# A nanobody against a RelE/ParE family toxin

Our target is a *Duganella* toxin of the RelE/ParE family, from a type II toxin-antitoxin system, or possibly one domain of that protein.

The target sequence: MTLPITFDPAATADVVDAVHWYEGQRKGLGARFYAEMTRVVKLAAAHPLRYPLTQSDIRRISLHRFPYSIYFRVEPKRLVVLAVFHARRNPSRLTP

The starting nanobody: EVQLVESGGGLVQAGGSLRLSCVASGITISTNMMAWYRQPPGNERDWVATIFMDSTYYADSVKGRFTVSRDNAKNTLYLQMNSLEPEDTATYYCWDFENAIWGQGTLVTVSS

Here is the predicted structure of the unmutated complex.
């Protein structure tokens, strides 16, 4: 069962910021980041309960080729992406 | 066949406005990260604007003058260009990050 995917506005900003940062490093790298991020979110949506909880109801899955993690919540009818953070970043925005 | 087709370009006087369209076929773009780029004569493609979900982002040179949007019912991406300057003269391309495809481009010429 694959859940529909929703991005919180803050998470969309995270993605756009990362894509443009990587594109500034090398032409085409932003597109590769986006492709990897998208693949990983779809994997989480297909197997939402496989990934470890970080706090409360928030789960995390890491990208393989980029030092970023995707933080998400599984709701009855959807997967909600809450943040897309660099691995060394403190996820303070996710605390209630 | 997967295609992006830009239109709406033309000759316009400085200070004028144009709206560019990018119609997608063979794919649905409603949630894709999409962007507008432009290639001034004799130069490389420069980023102009990006839309992802409901968030929009702009190059400093176009902030406040250009607006990117999309109409999901028409599977179309738009670029509203206001207060055009001669420096905005370029071929404008849309780009779909999801499918890694470019459109054919539409020429915008801004005269004094």
């Amino acid at each position: 069962m694959t859940l529909p995917i929703t991005f919180d506005p803050a998470a969309t900003a995270d993605v756009v910021d990362a894509v443009h940062w990587y594109e500034g490093q090398r032409k085409g790298l932003g597109a590769r980041f986006y492709a990897e991020m998208t693949r990983v979110v779809k994997l989480a949506a297909a197997h939402p309960l496989r990934y470890p909880l970080t706090q409360s109801d928030i789960r995390r899955i890491s990208l393989h080729r980029f030092p970023y993690s995707i933080y998400f919540r599984v709701e009855p009818k959807r997967l909600v992406v809450l943040a897309v953070f660099h691995a060394r970043r403190n996820p303070s925005r996710l605390t209630p | 066949e997967v295609q992006l087709v830009e239109s709406g370009g033309g000759l316009v006087q400085a200070g004028g406005s144009l709206r560019l369209s990018c119609v997608a076929s063979g794919i649905t773009i409603s949630t894709n990260m999409m962007a507008w780029y432009r290639q001034p004569p004799g130069n490389e493609r420069d980023w102009v604007a990006t839309i992802f979900m409901d968030s929009t982002y702009y190059a400093d040179s176009v902030k406040g003058r250009f607006t990117v949007s999309r109409d999901n019912a028409k599977n179309t991406l738009y670029l509203q260009m206001n207060s055009l300057e001669p420096e905005d003269t370029a071929t404008y391309y849309c780009w779909d990050f999801e499918n890694a495809i470019w459109g054919q481009g539409t020429l915008v010429t801004v005269s004094s």

The site is a largely helical surface, where the target's Thr12, Val15, Val16, Val19, His20 and Tyr34 meet the binder. Numbering runs sequentially along each chain, with no antibody scheme. Every structure and binding effect here is computed rather than measured, and may be mistaken.

We mutate only the binder, and compare each mutant with the best design so far, which I call the reference.

## CDR1 and CDR2 against the helices

We begin with p.Met33Tyr and p.Met53Lys. Met33, in CDR1, rests on the target's Val16, Val19 and Tyr34, and Met53, in CDR2, on its Phe7 and Thr12. With both mutations, binding is expected to fall sharply. No reliable pose emerges, so I can only suggest that a rigid ring or a new charge fits these largely nonpolar surfaces poorly.

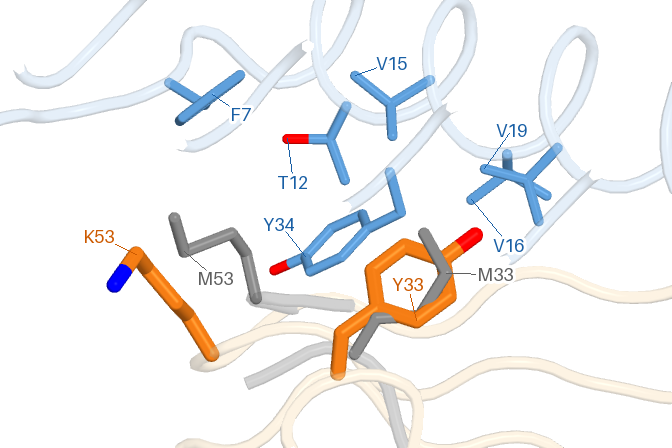
Here are p.Met33Tyr and p.Met53Lys near the target's Phe7, Thr12, Val16, Val19 and Tyr34, with old side chains gray, new ones orange and target residues blue. These views use one predicted model apiece and draw its polar contacts as dashes; the text goes by what most predictions agree on, which may be fewer bonds.

Now take p.Thr50Gln with p.Met53Gln. Thr50, in CDR2, hydrogen-bonds to the target's His20, while Met53 covers Phe7 and Thr12. For this mutant, predicted affinity declines steeply. Again the binder cannot be placed with confidence. Glutamine may be too long to reproduce threonine's bond, but either mutation could be responsible.

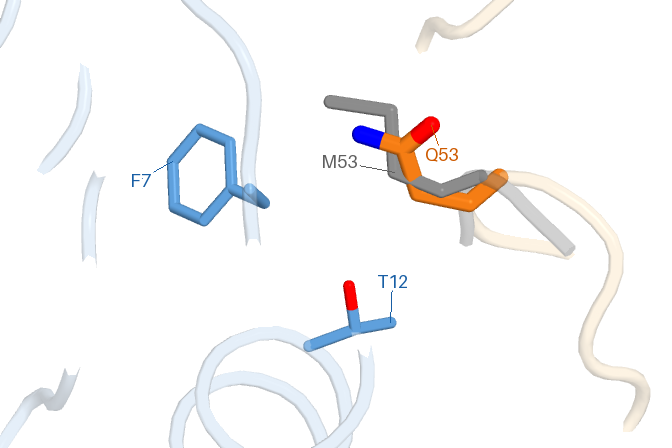
This is p.Met53Gln beside the target's Phe7 and Thr12.

Next come p.Phe52Leu and p.Tyr57Phe, both in CDR2. Phe52 spans the target's Phe7, Thr12, Val15, Val16 and Tyr34, and Tyr57 lies on Val16. I'd call this pair a predicted loser for binding. Phe57 adds the target's Ala13, but Leu52 reaches neither Phe7 nor Tyr34. Lost aromatic packing is a plausible cause, though the missing hydroxyl at 57 may also matter.

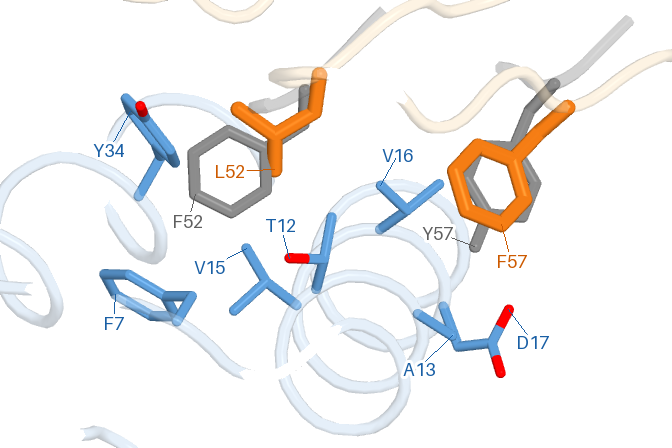
We see p.Phe52Leu and p.Tyr57Phe with the target's Phe7, Thr12, Ala13, Val15, Val16 and Tyr34.

Staying in CDR2, consider p.Met53Leu and p.Ser55Tyr. Met53 touches the target's Phe7 and Thr12, and Ser55 hydrogen-bonds to Thr12. If the binder takes on both, its predicted engagement is enhanced. Leu53 keeps methionine's partners, while Tyr55 trades the hydrogen bond for packing on Thr12, Ala13 and Val16. That broader coverage may help, although I cannot separate the two mutations. This becomes our reference.

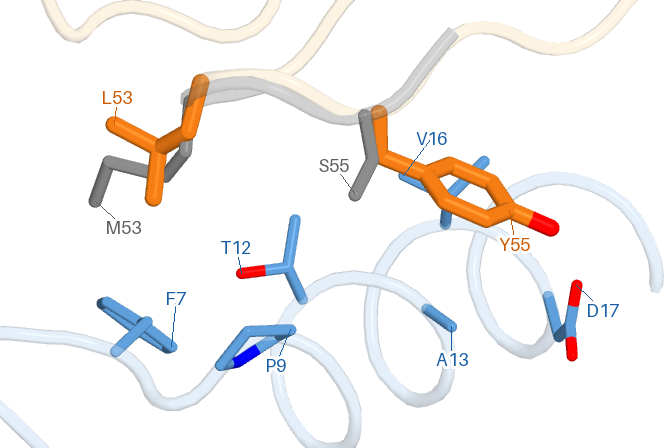
Here p.Ser55Tyr and p.Met53Leu appear with the target's Phe7, Pro9, Thr12, Ala13 and Val16.

Now p.Leu53Val alone, shortening the side chain that lies on the target's Phe7 and Thr12. Modelled affinity increases over the reference. Valine touches only Thr12, so the contacts do not explain the gain; perhaps its compact, branched shape suits the loop. We carry Val53 forward.

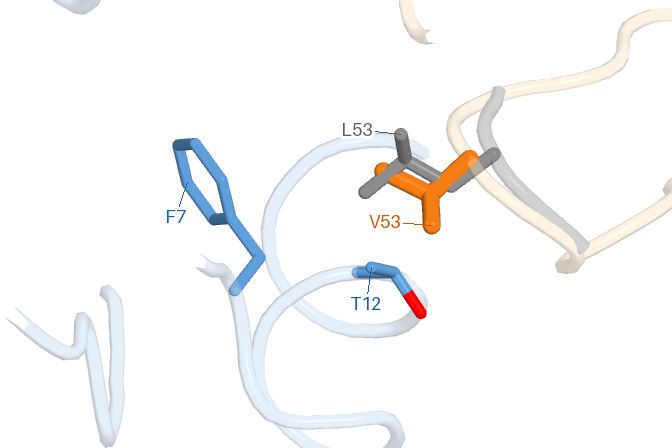
This is p.Leu53Val next to the target's Phe7 and Thr12.

We turn to p.Phe52Gln with p.Tyr55His. Phe52 sits in its pocket between the target's Phe7 and Tyr34, and Tyr55 covers Thr12, Ala13 and Val16. Together, these changes greatly decrease predicted affinity. There is no trustworthy pose to inspect, but I suspect that a polar amide is a poor substitute for a ring against nonpolar side chains.

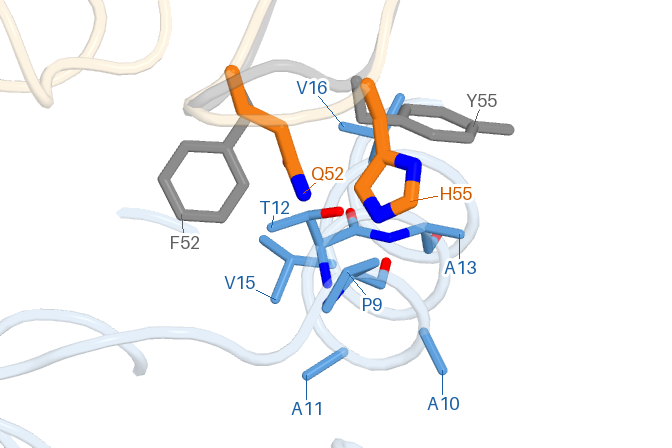
With the mutant laid onto the earlier design's pose, p.Phe52Gln and p.Tyr55His appear near the target's Pro9, Thr12, Ala13, Val15 and Val16.

## CDR3 and its neighbors

Let's pair p.Phe52Leu with p.Phe97Tyr. Phe52 occupies that same pocket, and Phe97, in CDR3, presses on the target's Val19, Ala31 and Tyr34. Binding is expected to weaken. Tyr97 keeps those partners, whereas Leu52 again misses Phe7 and Tyr34, and the binder's Met33 loses a backbone hydrogen bond to Tyr34. The recurring gap points toward leucine, without isolating it.

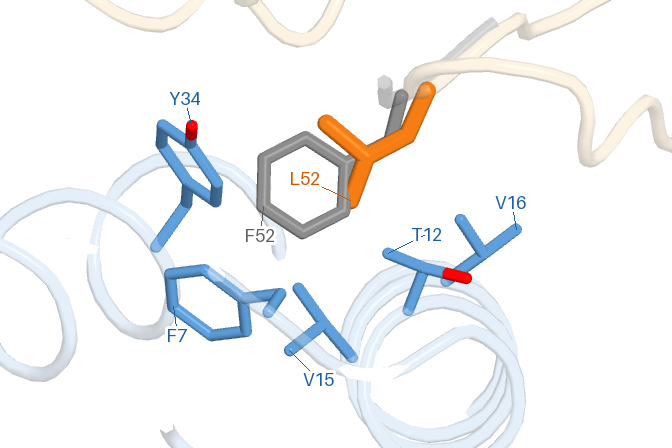
Here is p.Phe52Leu among the target's Phe7, Thr12, Val15, Val16 and Tyr34.

Next are p.Asp54Gly and p.Phe97Val. Asp54, in CDR2, has no lasting contact with the target, while Phe97 lies against Val19, Ala31 and Tyr34. For this mutant, computed affinity improves. Gly54 makes no steady contact either, and Val97 retains only Tyr34, but the whole binder shifts. Its framework Tyr37 now hydrogen-bonds to the target's His20 and packs on His20 and Glu23. In exchange, the binder's Phe52 leaves Phe7, and Met33 gives up Val15 and its backbone bond to Tyr34. Removing bulk may let the nanobody settle differently, though glycine could contribute. Both mutations enter the reference.

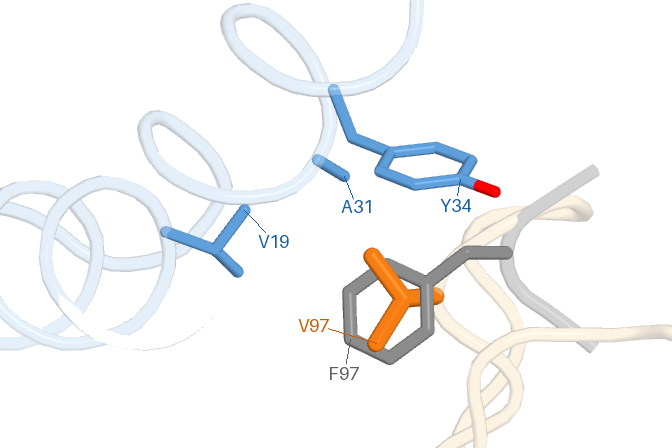
We see p.Phe97Val beside the target's Val19, Ala31 and Tyr34.

In this new pose, we try p.Phe52Leu with p.Trp95Tyr. Phe52 touches the target's Thr12, Val15, Val16 and Tyr34, and Trp95, in CDR3, spreads across Val19, His20, Glu23, Gly30 and Ala31. I'd call this mutant a loser in the predictions. Leu52 keeps only Thr12 and Tyr95 only Glu23, to which it now hydrogen-bonds. That bond apparently cannot repay so much lost packing.

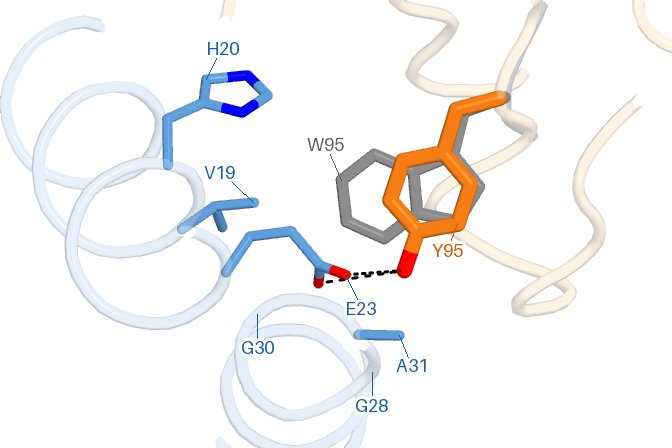
This is p.Trp95Tyr with the target's Val19, His20, Glu23, Gly30 and Ala31.

Now p.Met33Arg and p.Phe52Trp. Met33 contacts the target's Val16, Val19, His20 and Tyr34, and Phe52 shares Val16 and Tyr34 with it. If the binder takes on these mutations, its engagement will likely be severely impaired. No dependable pose results. A buried charge, an oversized ring or both could disrupt this closely packed center.

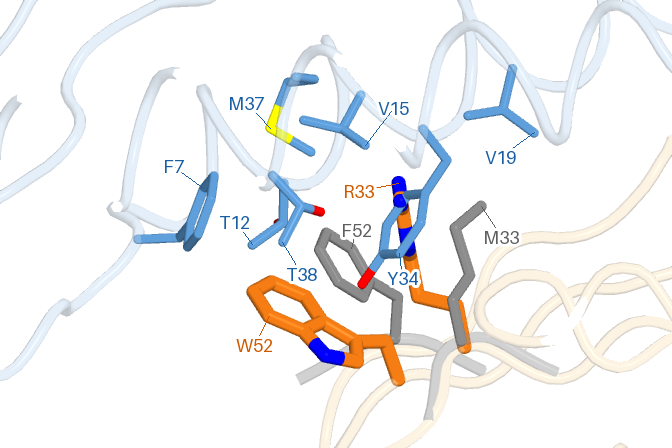
Here p.Met33Arg and p.Phe52Trp, with the mutant laid onto the earlier design's pose, appear near the target's Phe7, Thr12, Val15, Val19 and Tyr34.

Consider p.Phe52Arg with p.Glu98Asn. Phe52 bridges the target's Thr12, Val15, Val16 and Tyr34, and Glu98, in CDR3, leans on Tyr34. Predicted affinity decreases relative to the reference. Asn98 still touches Tyr34, but Arg52 holds only Thr12, and the binder's Val53 and Tyr57 lose interactions with that threonine. Arginine's charged tip probably suits the valine surface badly.

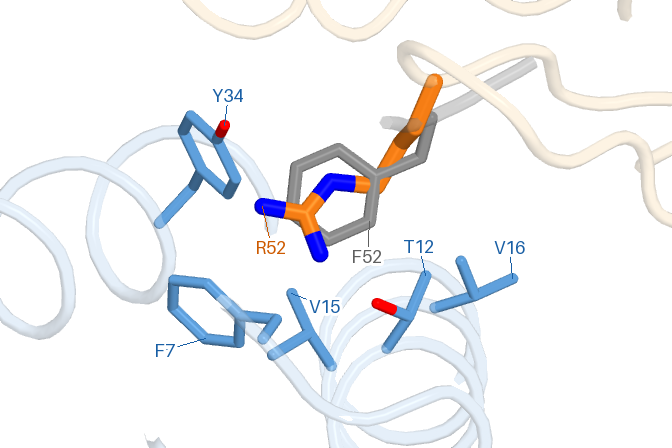
We see p.Phe52Arg with the target's Phe7, Thr12, Val15, Val16 and Tyr34.

## Around the target's Thr12 and Tyr34

Next, p.Val53Gln and p.Tyr55Gly. Val53 touches the target's Thr12, and Tyr55 now lies on Pro9 and Thr12. These changes leave predicted affinity essentially unaltered. Gln53 still reaches Thr12, Gly55 makes no persistent contact, and the binder's Tyr57 loses its hydrogen bond to the backbone of the target's Ala13. This edge seems forgiving in the present pose. We keep the reference.

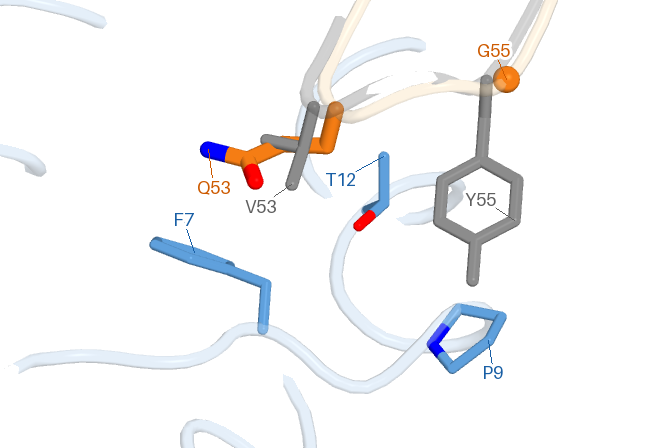
Here are p.Val53Gln and p.Tyr55Gly near the target's Phe7, Pro9 and Thr12.

Now p.Met33Leu with p.Ala100Ile. Met33 reaches the target's Val16, Val19, His20 and Tyr34, while Ala100, in CDR3, only grazes Ala31. With both in place, binding is expected to decrease. Ile100 does pack on Ala31, but Leu33 retains only Tyr34, and the binder's Trp95 slips off the target's His20 and Gly30. Methionine's flexible reach may be hard to replace, or isoleucine may displace CDR3.

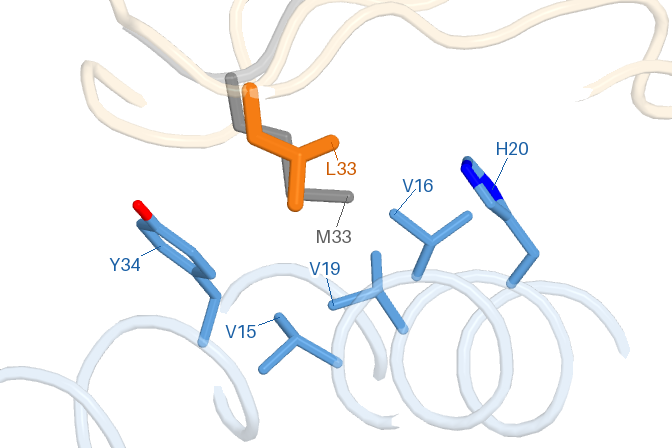
This is p.Met33Leu with the target's Val15, Val16, Val19, His20 and Tyr34.

Take p.Tyr55Lys by itself, replacing the ring on the target's Pro9 and Thr12. Modelled affinity holds roughly steady. Lysine keeps Pro9, presumably through its hydrocarbon stem, while the binder's Tyr57 again loses its bond to the target's Ala13 backbone. A ring at 55 appears dispensable in this pose, and the reference stands.

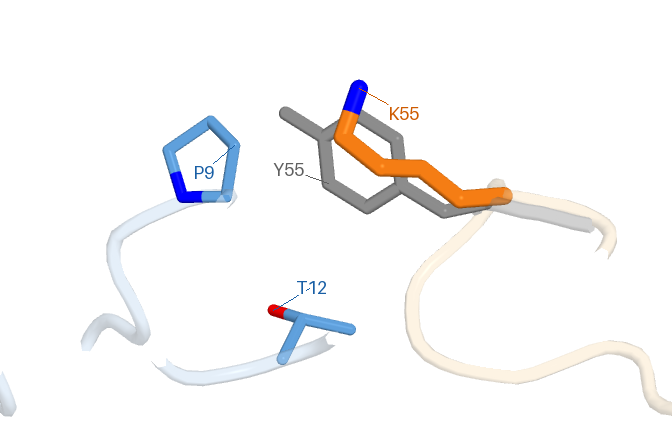
We see p.Tyr55Lys beside the target's Pro9 and Thr12.

Then come p.Tyr57Leu and p.Val97Leu. Tyr57 packs on the target's Thr12, Ala13 and Val16, hydrogen-bonding to Thr12 and the Ala13 backbone; Val97 touches Tyr34. I'd call this a heavy loser for predicted binding. Leu57 keeps only Val16 and cannot make those bonds. Leu97 adds Val19, yet the binder's Trp102 loses the target's Lys27. Lost anchoring at 57 and extra bulk at 97 are both plausible causes.

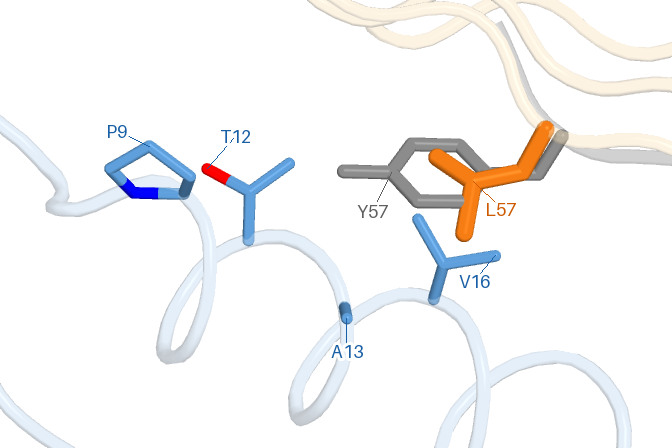
Here is p.Tyr57Leu with the target's Pro9, Thr12, Ala13 and Val16.

Now p.Val97Phe alone, returning the starting residue to the spot where valine touches the target's Tyr34. With this mutation, predicted engagement is strongly impaired. Phe97 regains Ala31, and the pose shifts: the binder's Phe52 recovers the target's Phe7, but its Tyr37 loses His20 and Glu23. Because Gly54 stays, this isolates position 97. The ring seems to wedge the framework away from the target, so a larger side chain can cost more contact than it adds.

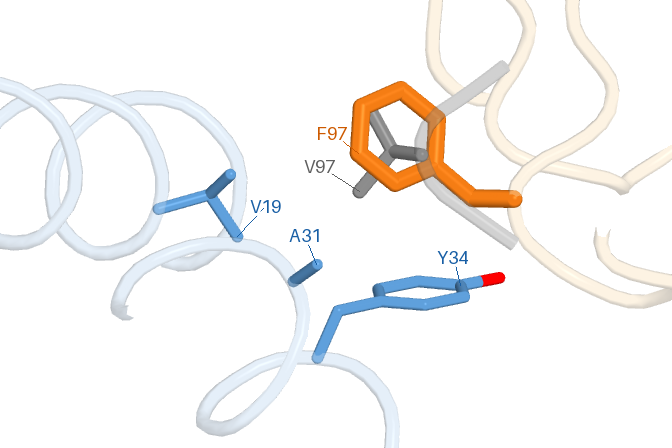
This is p.Val97Phe near the target's Val19, Ala31 and Tyr34.

## What the target asks of a binder

The best design carries p.Met53Val, p.Asp54Gly, p.Ser55Tyr and p.Phe97Val. It is predicted to bind far better than the start, with a confidently modelled interface.

Its sequence: EVQLVESGGGLVQAGGSLRLSCVASGITISTNMMAWYRQPPGNERDWVATIFVGYTYYADSVKGRFTVSRDNAKNTLYLQMNSLEPEDTATYYCWDVENAIWGQGTLVTVSS

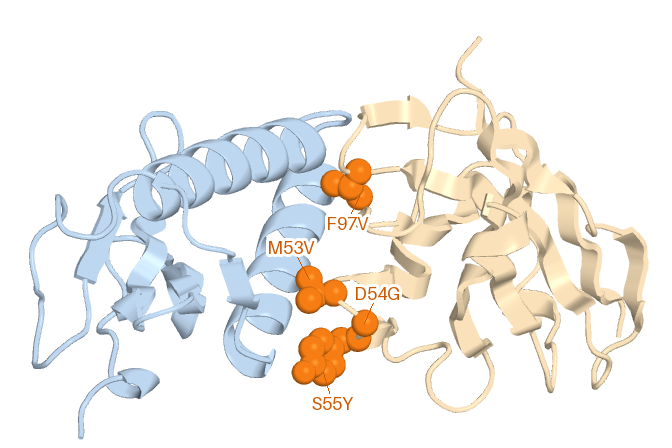
The whole final complex has the target in pale blue, the binder in pale orange and the side chains that differ from the start as orange spheres.

The predictions favor a nonpolar center over the target's Val15, Val16, Val19 and Tyr34, supplied by the binder's flexible Met33 and aromatic Phe52. Beside them, they favor broad Trp95 reaching from the target's Val19 to Ala31, and Tyr57 combining packing with hydrogen bonds at Thr12 and Ala13. These binder positions changed only in double mutants, so their individual importance is inferred.

The clearest preference is for small, nonpolar valine over phenylalanine at binder position 97. In the resulting pose, the binder's Tyr37, Trp47 and Thr50 all hydrogen-bond to the target's His20. Its Arg45 forms a salt bridge with the target's Glu23, despite the like charge of nearby Lys27, and its Trp102 packs on both.

Binder positions 53 and 55 look more permissive in this pose, and Gly54 has no separately established benefit. What the predictions advise against is bulk at 97, charged or polar replacements at 33 and 52, and shrinking the rings at 52, 57 and 95.